# Tuning a nanobody against a Succinivibrionaceae DUF493 protein

The starting design was a nanobody that sat against a DUF493 domain-containing protein from Succinivibrionaceae, using all three CDR loops and part of its framework. All structures and binding outcomes here were computed, not measured.

Target: MTTIFEDNKQDKNQPGFKDLMQFPAVVDFRIIIDALEEDGLNKLKAEMNKLTNGQCMEVKGEPRVSSNGKYVSYTLPARVGSAELLKSVYKAVGALPFVKHIL

Starting nanobody: QVQLVESGGGLVQAGGSLRLSCAASESLSNILAMGWFRQAPGPEREFVATINGRAGSTYYRNSVKGRFTISRDNAKNTVYLQMNNMKPEDTAVYYCAALAPDYYNSPELVDYWGQGTQVTVSS

Predicted structure:
Amino acid sequence: MTTIFEDNKQDKNQPGFKDLMQFPAVVDFRIIIDALEEDGLNKLKAEMNKLTNGQCMEVKGEPRVSSNGKYVSYTLPARVGSAELLKSVYKAVGALPFVKHIL
Amino acid sequence: QVQLVESGGGLVQAGGSLRLSCAASESLSNILAMGWFRQAPGPEREFVATINGRAGSTYYRNSVKGRFTISRDNAKNTVYLQMNNMKPEDTAVYYCAALAPDYYNSPELVDYWGQGTQVTVSS
């Protein structure tokens, strides 16, 4: 019996997250932030560039403001090289205090 | 939580066609990607096709290219797998999967799975 790896390849034998997207990919991140956050878009772009090693692109389309004016939604494209990085972006951006949601 | 409900499985003769549907409990615009996987009797579930939730780009396992088409209907929150010129080796349980945030436990991106639908291709 061979190794185990196949064992080196156990993660490859569990199709799922990484098979649902092809990497590298440009992902259109949809991020909802507090509309009153001072310099909120630039803070968001800075964090995205930090996470993606400078691969954040310019906002796509027009921002969308909530009906009560409290939130603004941005579509922020970024190039992502792996499933691991994609997970990290969701976790880190979703944890920012001025971020309501990352969709 | 995203819930996925597959339908459209069944018995089909070799060379025939079948269309699978996967209805999502959320807007497809909130889902990064959806796809189909299958598991024949054997060791592992294999990738079949995926569609990017926002770009709409598609990707296929080589053995199904030209025979299978993945598509979506955003108004119905549904993804389809059109399977044409089916072969006995396509026999499997087909699973729908989706990549979306999980806000119940923590803000992280996770994969959600349907319960599967049996597809059997008779020779």

Numbering runs sequentially along each chain, not by an antibody scheme. Binder Leu32, Ala33, Leu99 and Leu109 covered a hydrophobic surface formed by target Phe17, Leu20, Met21, Leu86 and Tyr90. Binder Thr50 hydrogen-bonded to the target backbone at Leu20, binder Arg54 did so at Asp28 and Leu103, and binder Tyr103 at Ile102. Each mutant was built on the best design so far, called the template, and compared with it.

## 1. Ser29 to Ala, Arg54 to Pro, Ala98 to Ser

This mutant was predicted to destabilize the complex. Ala29 kept the backbone hydrogen bond to target Arg30, and position 98 stayed marginal. Pro54, which cannot donate a hydrogen bond, lost arginine's bonds to target Asp28 and Leu103, probably the main cost.

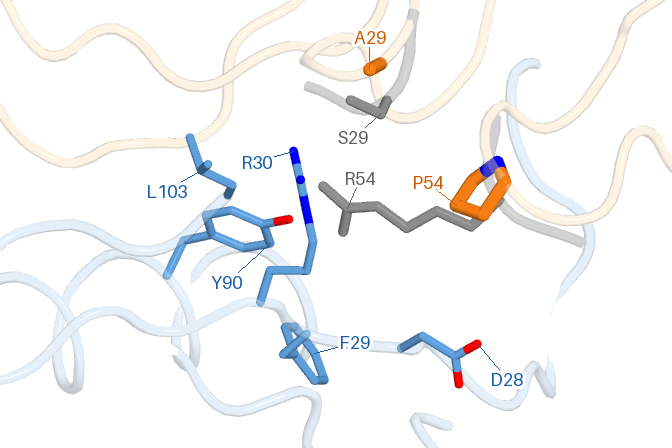
Arg54 to Pro and Ser29 to Ala, with old side chains gray, new ones orange, and target residues including Asp28, Arg30 and Leu103 blue. Each close-up shows one of several predicted models, with close polar atoms joined by dashes; the discussion ignores those that don't recur across predictions.

## 2. Leu32 to Phe, Tyr59 to Phe

Strong destabilization was predicted for this pair. Phe32 reached target Val27 but left Tyr90, while Phe59 only grazed target Gln22. Binder Ser29 also lost its bond to target Arg30, suggesting that the larger ring at 32 displaced CDR1.

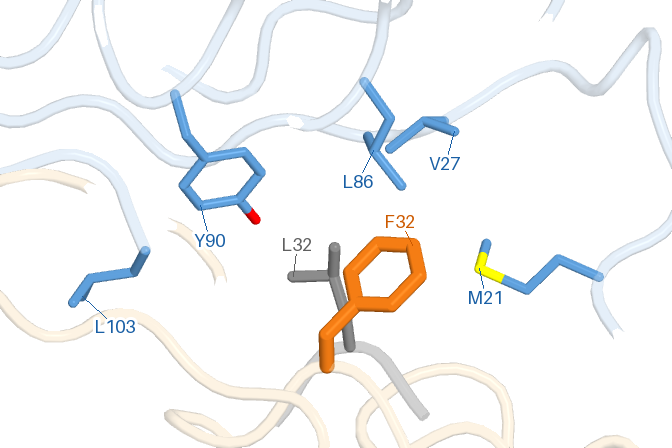
Leu32 to Phe among target Met21, Val27, Leu86 and Tyr90.

## 3. Ala33 to Met, Ala97 to Phe, Tyr103 to Ala

These changes were predicted to destabilize the complex severely, and the mutant could not be placed reliably. Both original alanines had rested against target Leu20, and binder Tyr103 had bonded to target Ile102. Crowding and a lost hydrogen bond were plausible causes, but only guesses.

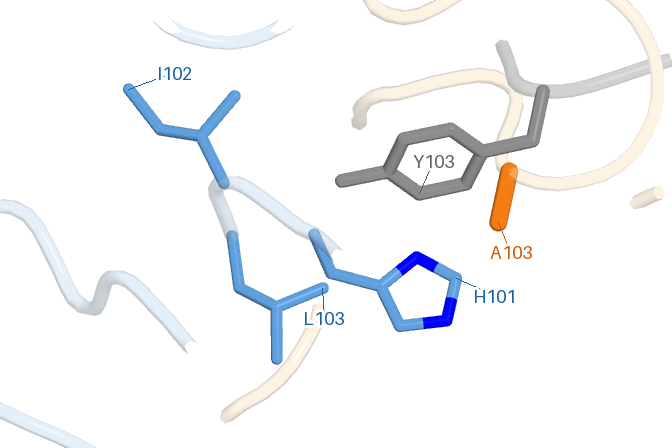
Tyr103 to Ala beside target His101, Ile102 and Leu103.

## 4. Arg54 to Ile, Leu109 to Gln

The prediction was a much less stable complex, with no dependable binding orientation. Isoleucine could not supply arginine's side-chain hydrogen bonds, and glutamine put a polar amide where leucine had met target Phe17, Leu86 and Tyr90. Either could have been costly.

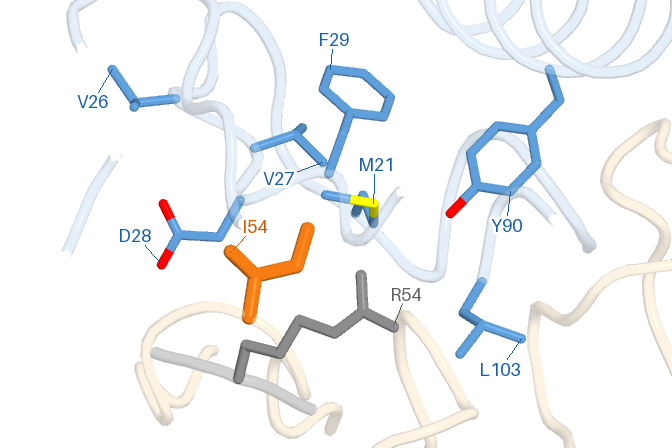
Arg54 to Ile, overlaid on the template's pose, near target Asp28, Phe29 and Leu103.

## 5. Arg54 to Tyr, Tyr103 to Gln

This combination was predicted to destabilize the complex greatly, and its position on the target was uncertain. Both replaced side chains had bonded to the backbone of target strands, so the mutant may have lost anchors that oriented it.

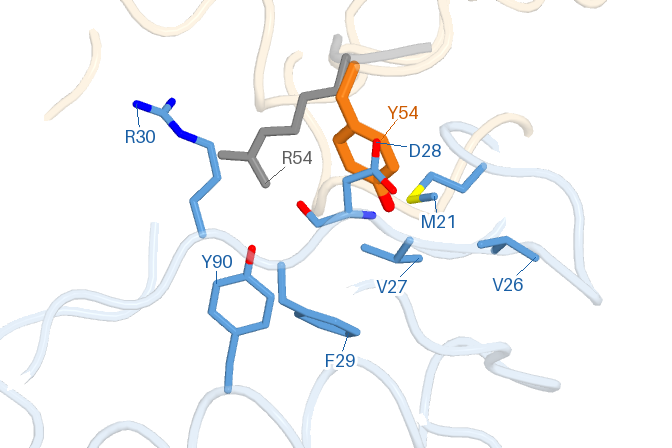
Arg54 to Tyr, overlaid on the template's pose, near target Asp28, Phe29 and Arg30.

## 6. Ser29 to Glu, Pro107 to Gly

Together these were predicted to stabilize the complex, and the mutant became the template. The contacts did not show why: Glu29 kept the backbone bond to target Arg30, while Gly107 gave up proline's packing on target Gly94. A negative charge near that arginine, or a more flexible CDR3, may have helped.

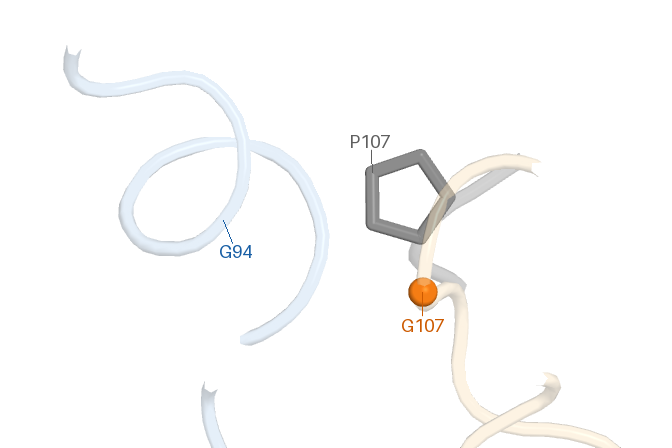
Pro107 to Gly beside target Gly94.

## 7. Ala33 to Ile, Tyr59 to Phe

A large predicted destabilization followed. The nanobody shifted, with Ile33 meeting target Phe17 instead of Leu20 and Phe59 finding no lasting partner. Binder Leu32 came away from target Met21 and Leu86. Isoleucine branches close to the backbone, which may have fitted poorly here.

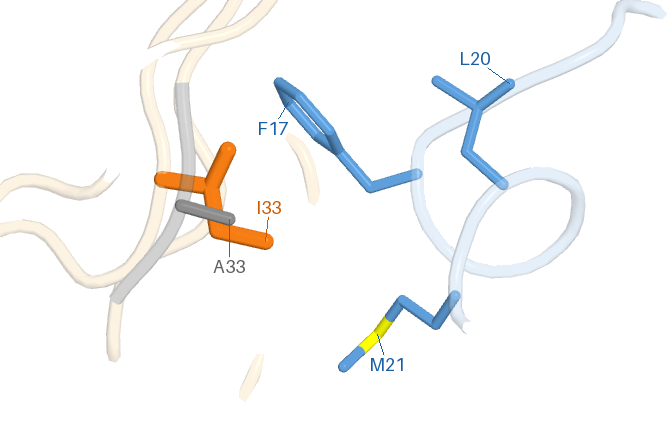
Ala33 to Ile near target Phe17, Leu20 and Met21.

## 8. Arg54 to Tyr, Pro101 to Trp

The two aromatics were predicted to destabilize the complex markedly. In a shifted pose, Trp101 lay against target Lys87, Tyr90 and Lys91 but left Leu103. Tyr54 merely brushed target Asp28 and Arg64, so the new packing apparently could not replace arginine's hydrogen bonds.

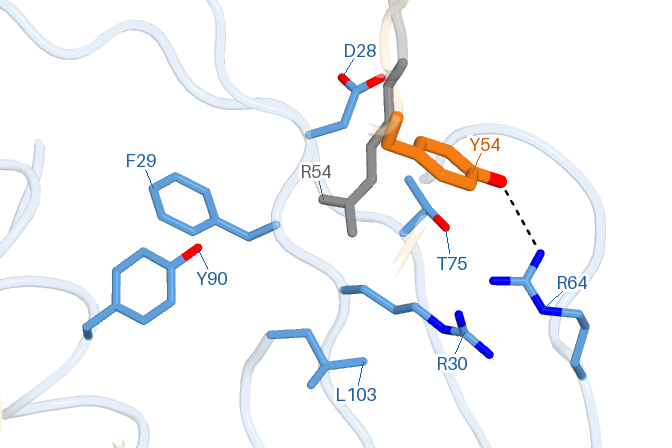
Arg54 to Tyr with target Asp28, Arg30, Arg64 and Leu103.

## 9. Asn52 to Leu, Val110 to Lys, Asp111 to Leu

This trio was predicted to stabilize the complex and was carried forward. The pose adjusted, with Leu52 packing against target Met21, which asparagine had hardly reached, and Leu111 against target Gly16. Lys110 made no consistent contact. Replacing polar groups beside a greasy surface probably helped, though no change was tested alone.

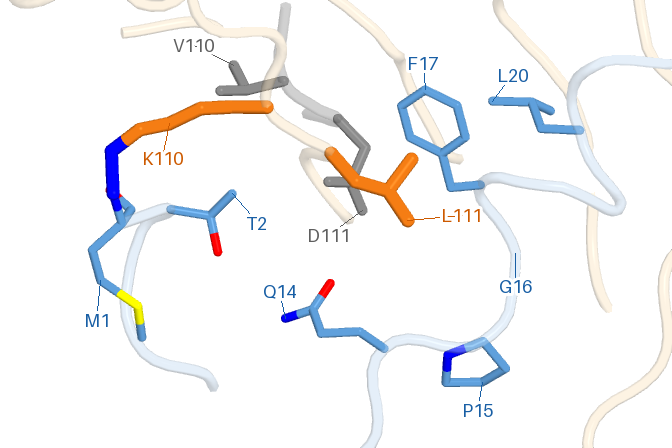
Asp111 to Leu and Val110 to Lys near target Pro15, Gly16 and Phe17.

## 10. Met34 to Phe, Thr50 to Val

The complex was predicted to be less stable with these changes. The pose moved, but position 34 remained peripheral. Val50 still touched target Leu20, yet lacked the hydroxyl that had bonded to its backbone. Since valine and threonine are similar in shape, that bond was the likeliest loss.

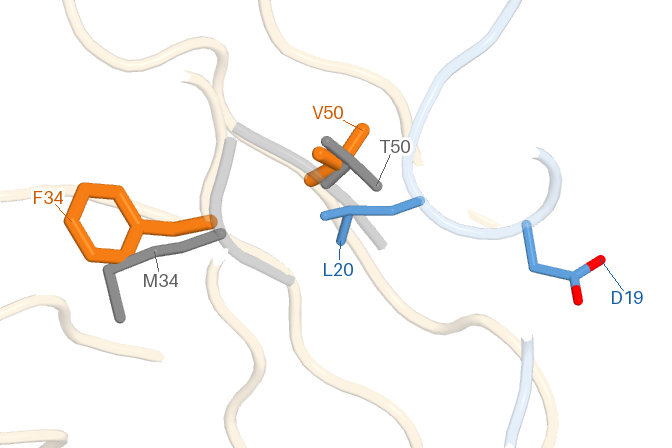
Thr50 to Val and Met34 to Phe near target Asp19 and Leu20.

## 11. Ala33 to Leu, Gly53 to Pro

Predicted to stabilize the complex, this mutant became the next template. Leu33 spanned target Leu20 and Met21, where alanine had reached only Leu20. As the nanobody resettled, its Asn30 gained a hydrogen bond to target Arg30. Pro53 had no regular target partner, but may have stiffened CDR2.

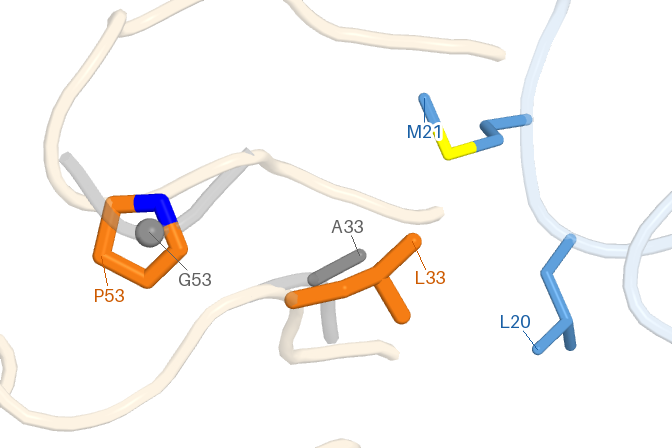
Ala33 to Leu and Gly53 to Pro with target Leu20 and Met21.

## 12. Arg54 to Ile, Glu108 to Gln

These changes were predicted to destabilize the complex sharply. Ile54 still touched target Asp28 but lost the bonds to the target backbone. Glu108 had formed a salt bridge with target Lys91, whereas neutral Gln108 lay against target Ile4. Both traded polar pairing for simple packing, apparently a poor exchange.

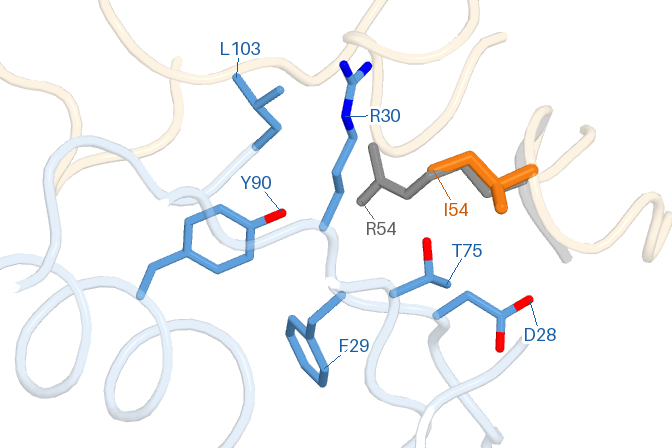
Arg54 to Ile beside target Asp28, Arg30 and Leu103.

## 13. Leu33 to Phe, Thr50 to Lys, Gly107 to Tyr

Predicted stability fell steeply. Phe33 kept leucine's partners, Lys50 still bonded to target Leu20, and Tyr107 met target Gly94. However, the backbone-to-backbone bond that Gly107 by then made with target Lys91 disappeared, and binder Asn30 and Arg54 lost contacts with target Arg30. The added bulk may have disturbed the wider fit.

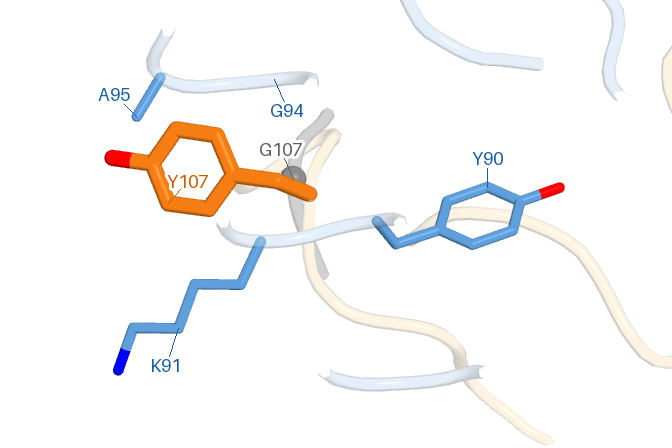
Gly107 to Tyr near target Tyr90, Lys91, Gly94 and Ala95.

## 14. Leu99 to Ile, Gly107 to Met

This pair was predicted to leave stability essentially unchanged, so the template was kept. Ile99 preserved the packing against target Phe5 and Phe17. Met107 lost the backbone bond but lay along target Lys91, Gly94 and Ala95, which perhaps compensated.

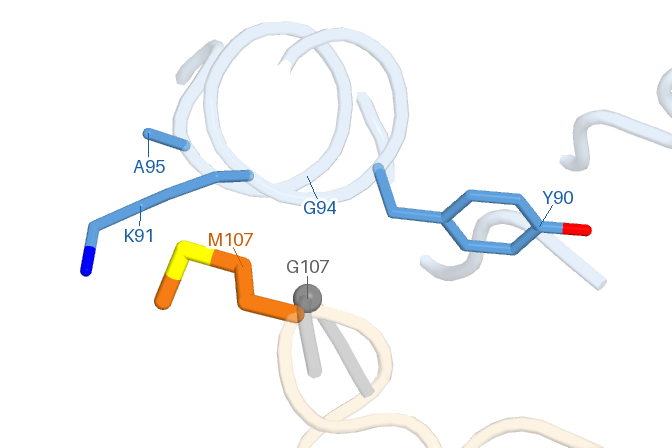
Gly107 to Met near target Lys91, Gly94 and Ala95.

## 15. Leu32 to Val, Thr50 to Phe

The predicted effect was heavy destabilization. The shorter Val32 kept target Tyr90 but no longer reached Leu86, and Phe50 touched target Leu20 without bonding to its backbone. Lost reach and a lost hydrogen bond could both have contributed.

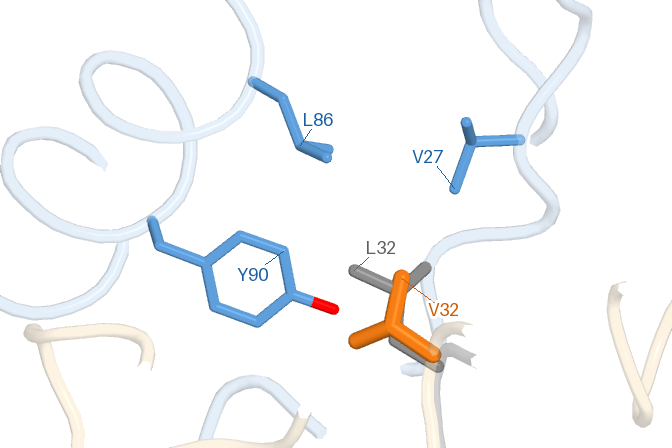
Leu32 to Val with target Val27, Leu86 and Tyr90.

## 16. Glu29 to Asp, Leu33 to Tyr, Ser106 to Thr

This mutant was predicted to destabilize the complex substantially. Glu29 had by then formed salt bridges with target Arg30 and Arg64, and the shorter Asp29 held only Arg30. Tyr33 added a bond to the backbone of target Gln22, and Thr106 met target Gly94. But the pose shifted and binder Leu52 left target Met21, possibly to accommodate the ring.

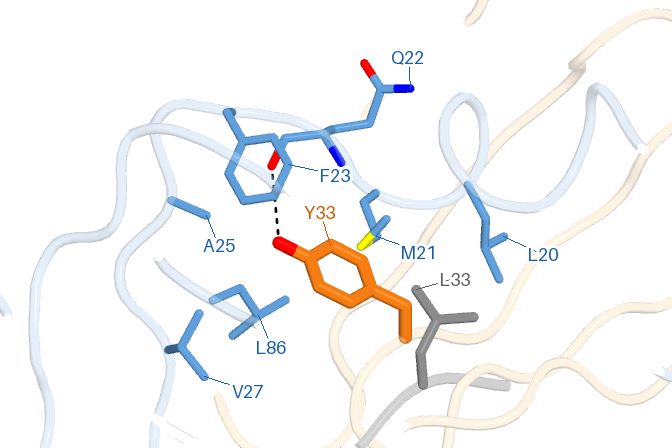
Leu33 to Tyr among target Leu20, Met21 and Gln22.

## 17. Leu32 to Trp, Ser106 to Val

A far less stable complex was predicted. Val106 made no sustained contact, while Trp32 extended to target Val27, Phe29 and Leu103, even bonding to the backbone of the last. Binder Asn30 and Arg54 both lost contacts with target Arg30, so the indole may have gained its place at their expense.

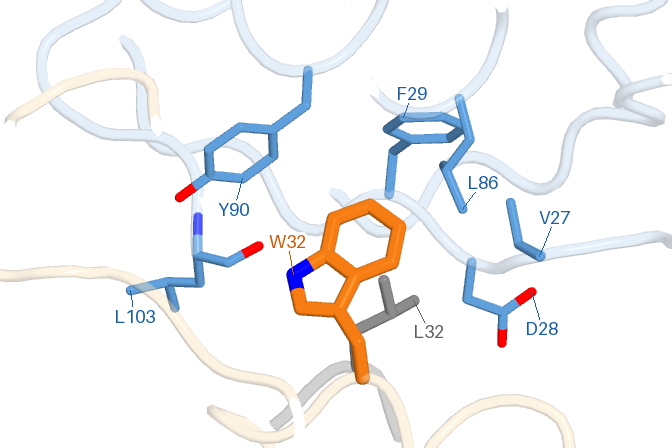
Leu32 to Trp among target Val27, Phe29, Leu86, Tyr90 and Leu103.

## 18. Asn30 to Asp, Leu33 to Met

The two changes were predicted to destabilize the complex. Local contacts did not explain it, since Asp30 made a salt bridge with target Arg30 and Met33 retained target Leu20 and Met21. Packing lost elsewhere, including binder Arg54 against target Asp28, may have mattered.

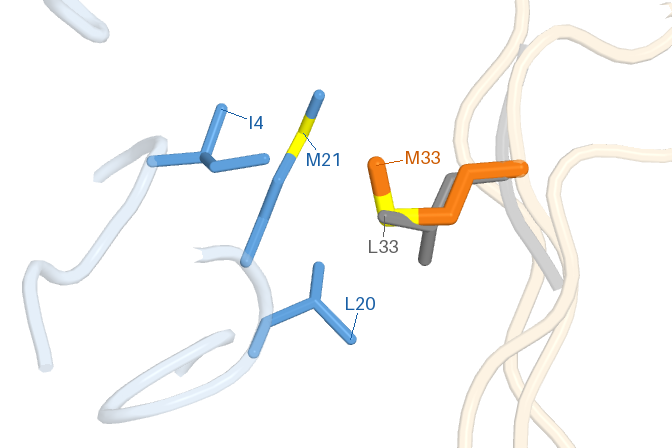
Leu33 to Met with target Ile4, Leu20 and Met21.

## 19. Asn30 to Gly, Ala55 to Lys

These were predicted to destabilize the complex strongly. Lys55 gained packing on target Val26, but Gly30, lacking a side chain, lost the bond to target Arg30 and most contact with Leu103. That loss, perhaps with a looser CDR1, was a likely cause.

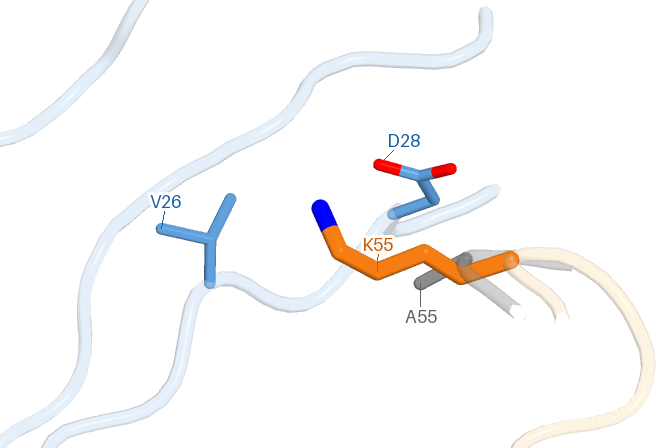
Ala55 to Lys beside target Val26 and Asp28.

## The final design and what this target wants

Mutant 11 was the best overall, predicted to form a far more stable complex than the starting design. It carried Ser29 to Glu, Ala33 to Leu, Asn52 to Leu, Gly53 to Pro, Pro107 to Gly, Val110 to Lys and Asp111 to Leu.

Final nanobody: QVQLVESGGGLVQAGGSLRLSCAASESLENILLMGWFRQAPGPEREFVATILPRAGSTYYRNSVKGRFTISRDNAKNTVYLQMNNMKPEDTAVYYCAALAPDYYNSGELKLYWGQGTQVTVSS

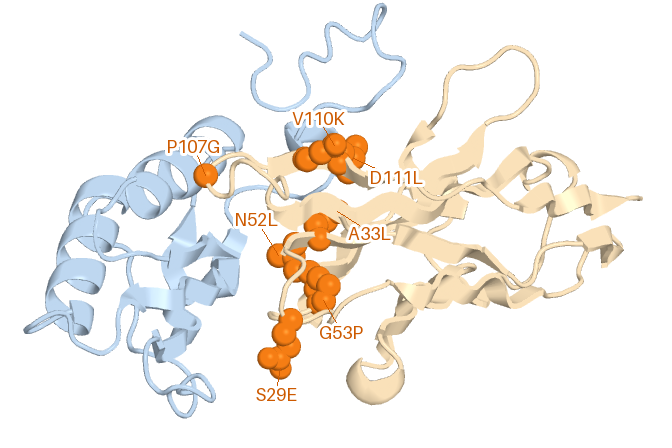
The final complex, with the target pale blue, the binder pale orange and side chains that differ from the start as orange spheres.

Every mutant combined changes, so preferences at single positions remained inferences. The predictions favored medium-sized aliphatic side chains over the hydrophobic surface: binder Leu32 on target Leu86 and Tyr90, binder Leu33 and Leu52 around target Leu20 and Met21, and binder Leu99, Leu109 and Leu111 across target Phe5, Pro15, Phe17 and Tyr90.

Around that core, they favored polar groups with the reach to pair up. Binder Arg54 and Thr50 bonded to the target backbone, binder Glu29 and Asn30 engaged the target's arginines, and binder Glu108 paired with target Lys91. Binder position 107 seemed more forgiving, accepting methionine alongside isoleucine at 99.

The predictions argued against replacing binder Arg54, Thr50 or Asn30, and against aromatic or beta-branched side chains at 32 and 33. Overall, they favored filling the hydrophobic surface with leucine-sized groups while keeping the surrounding hydrogen bonds in place.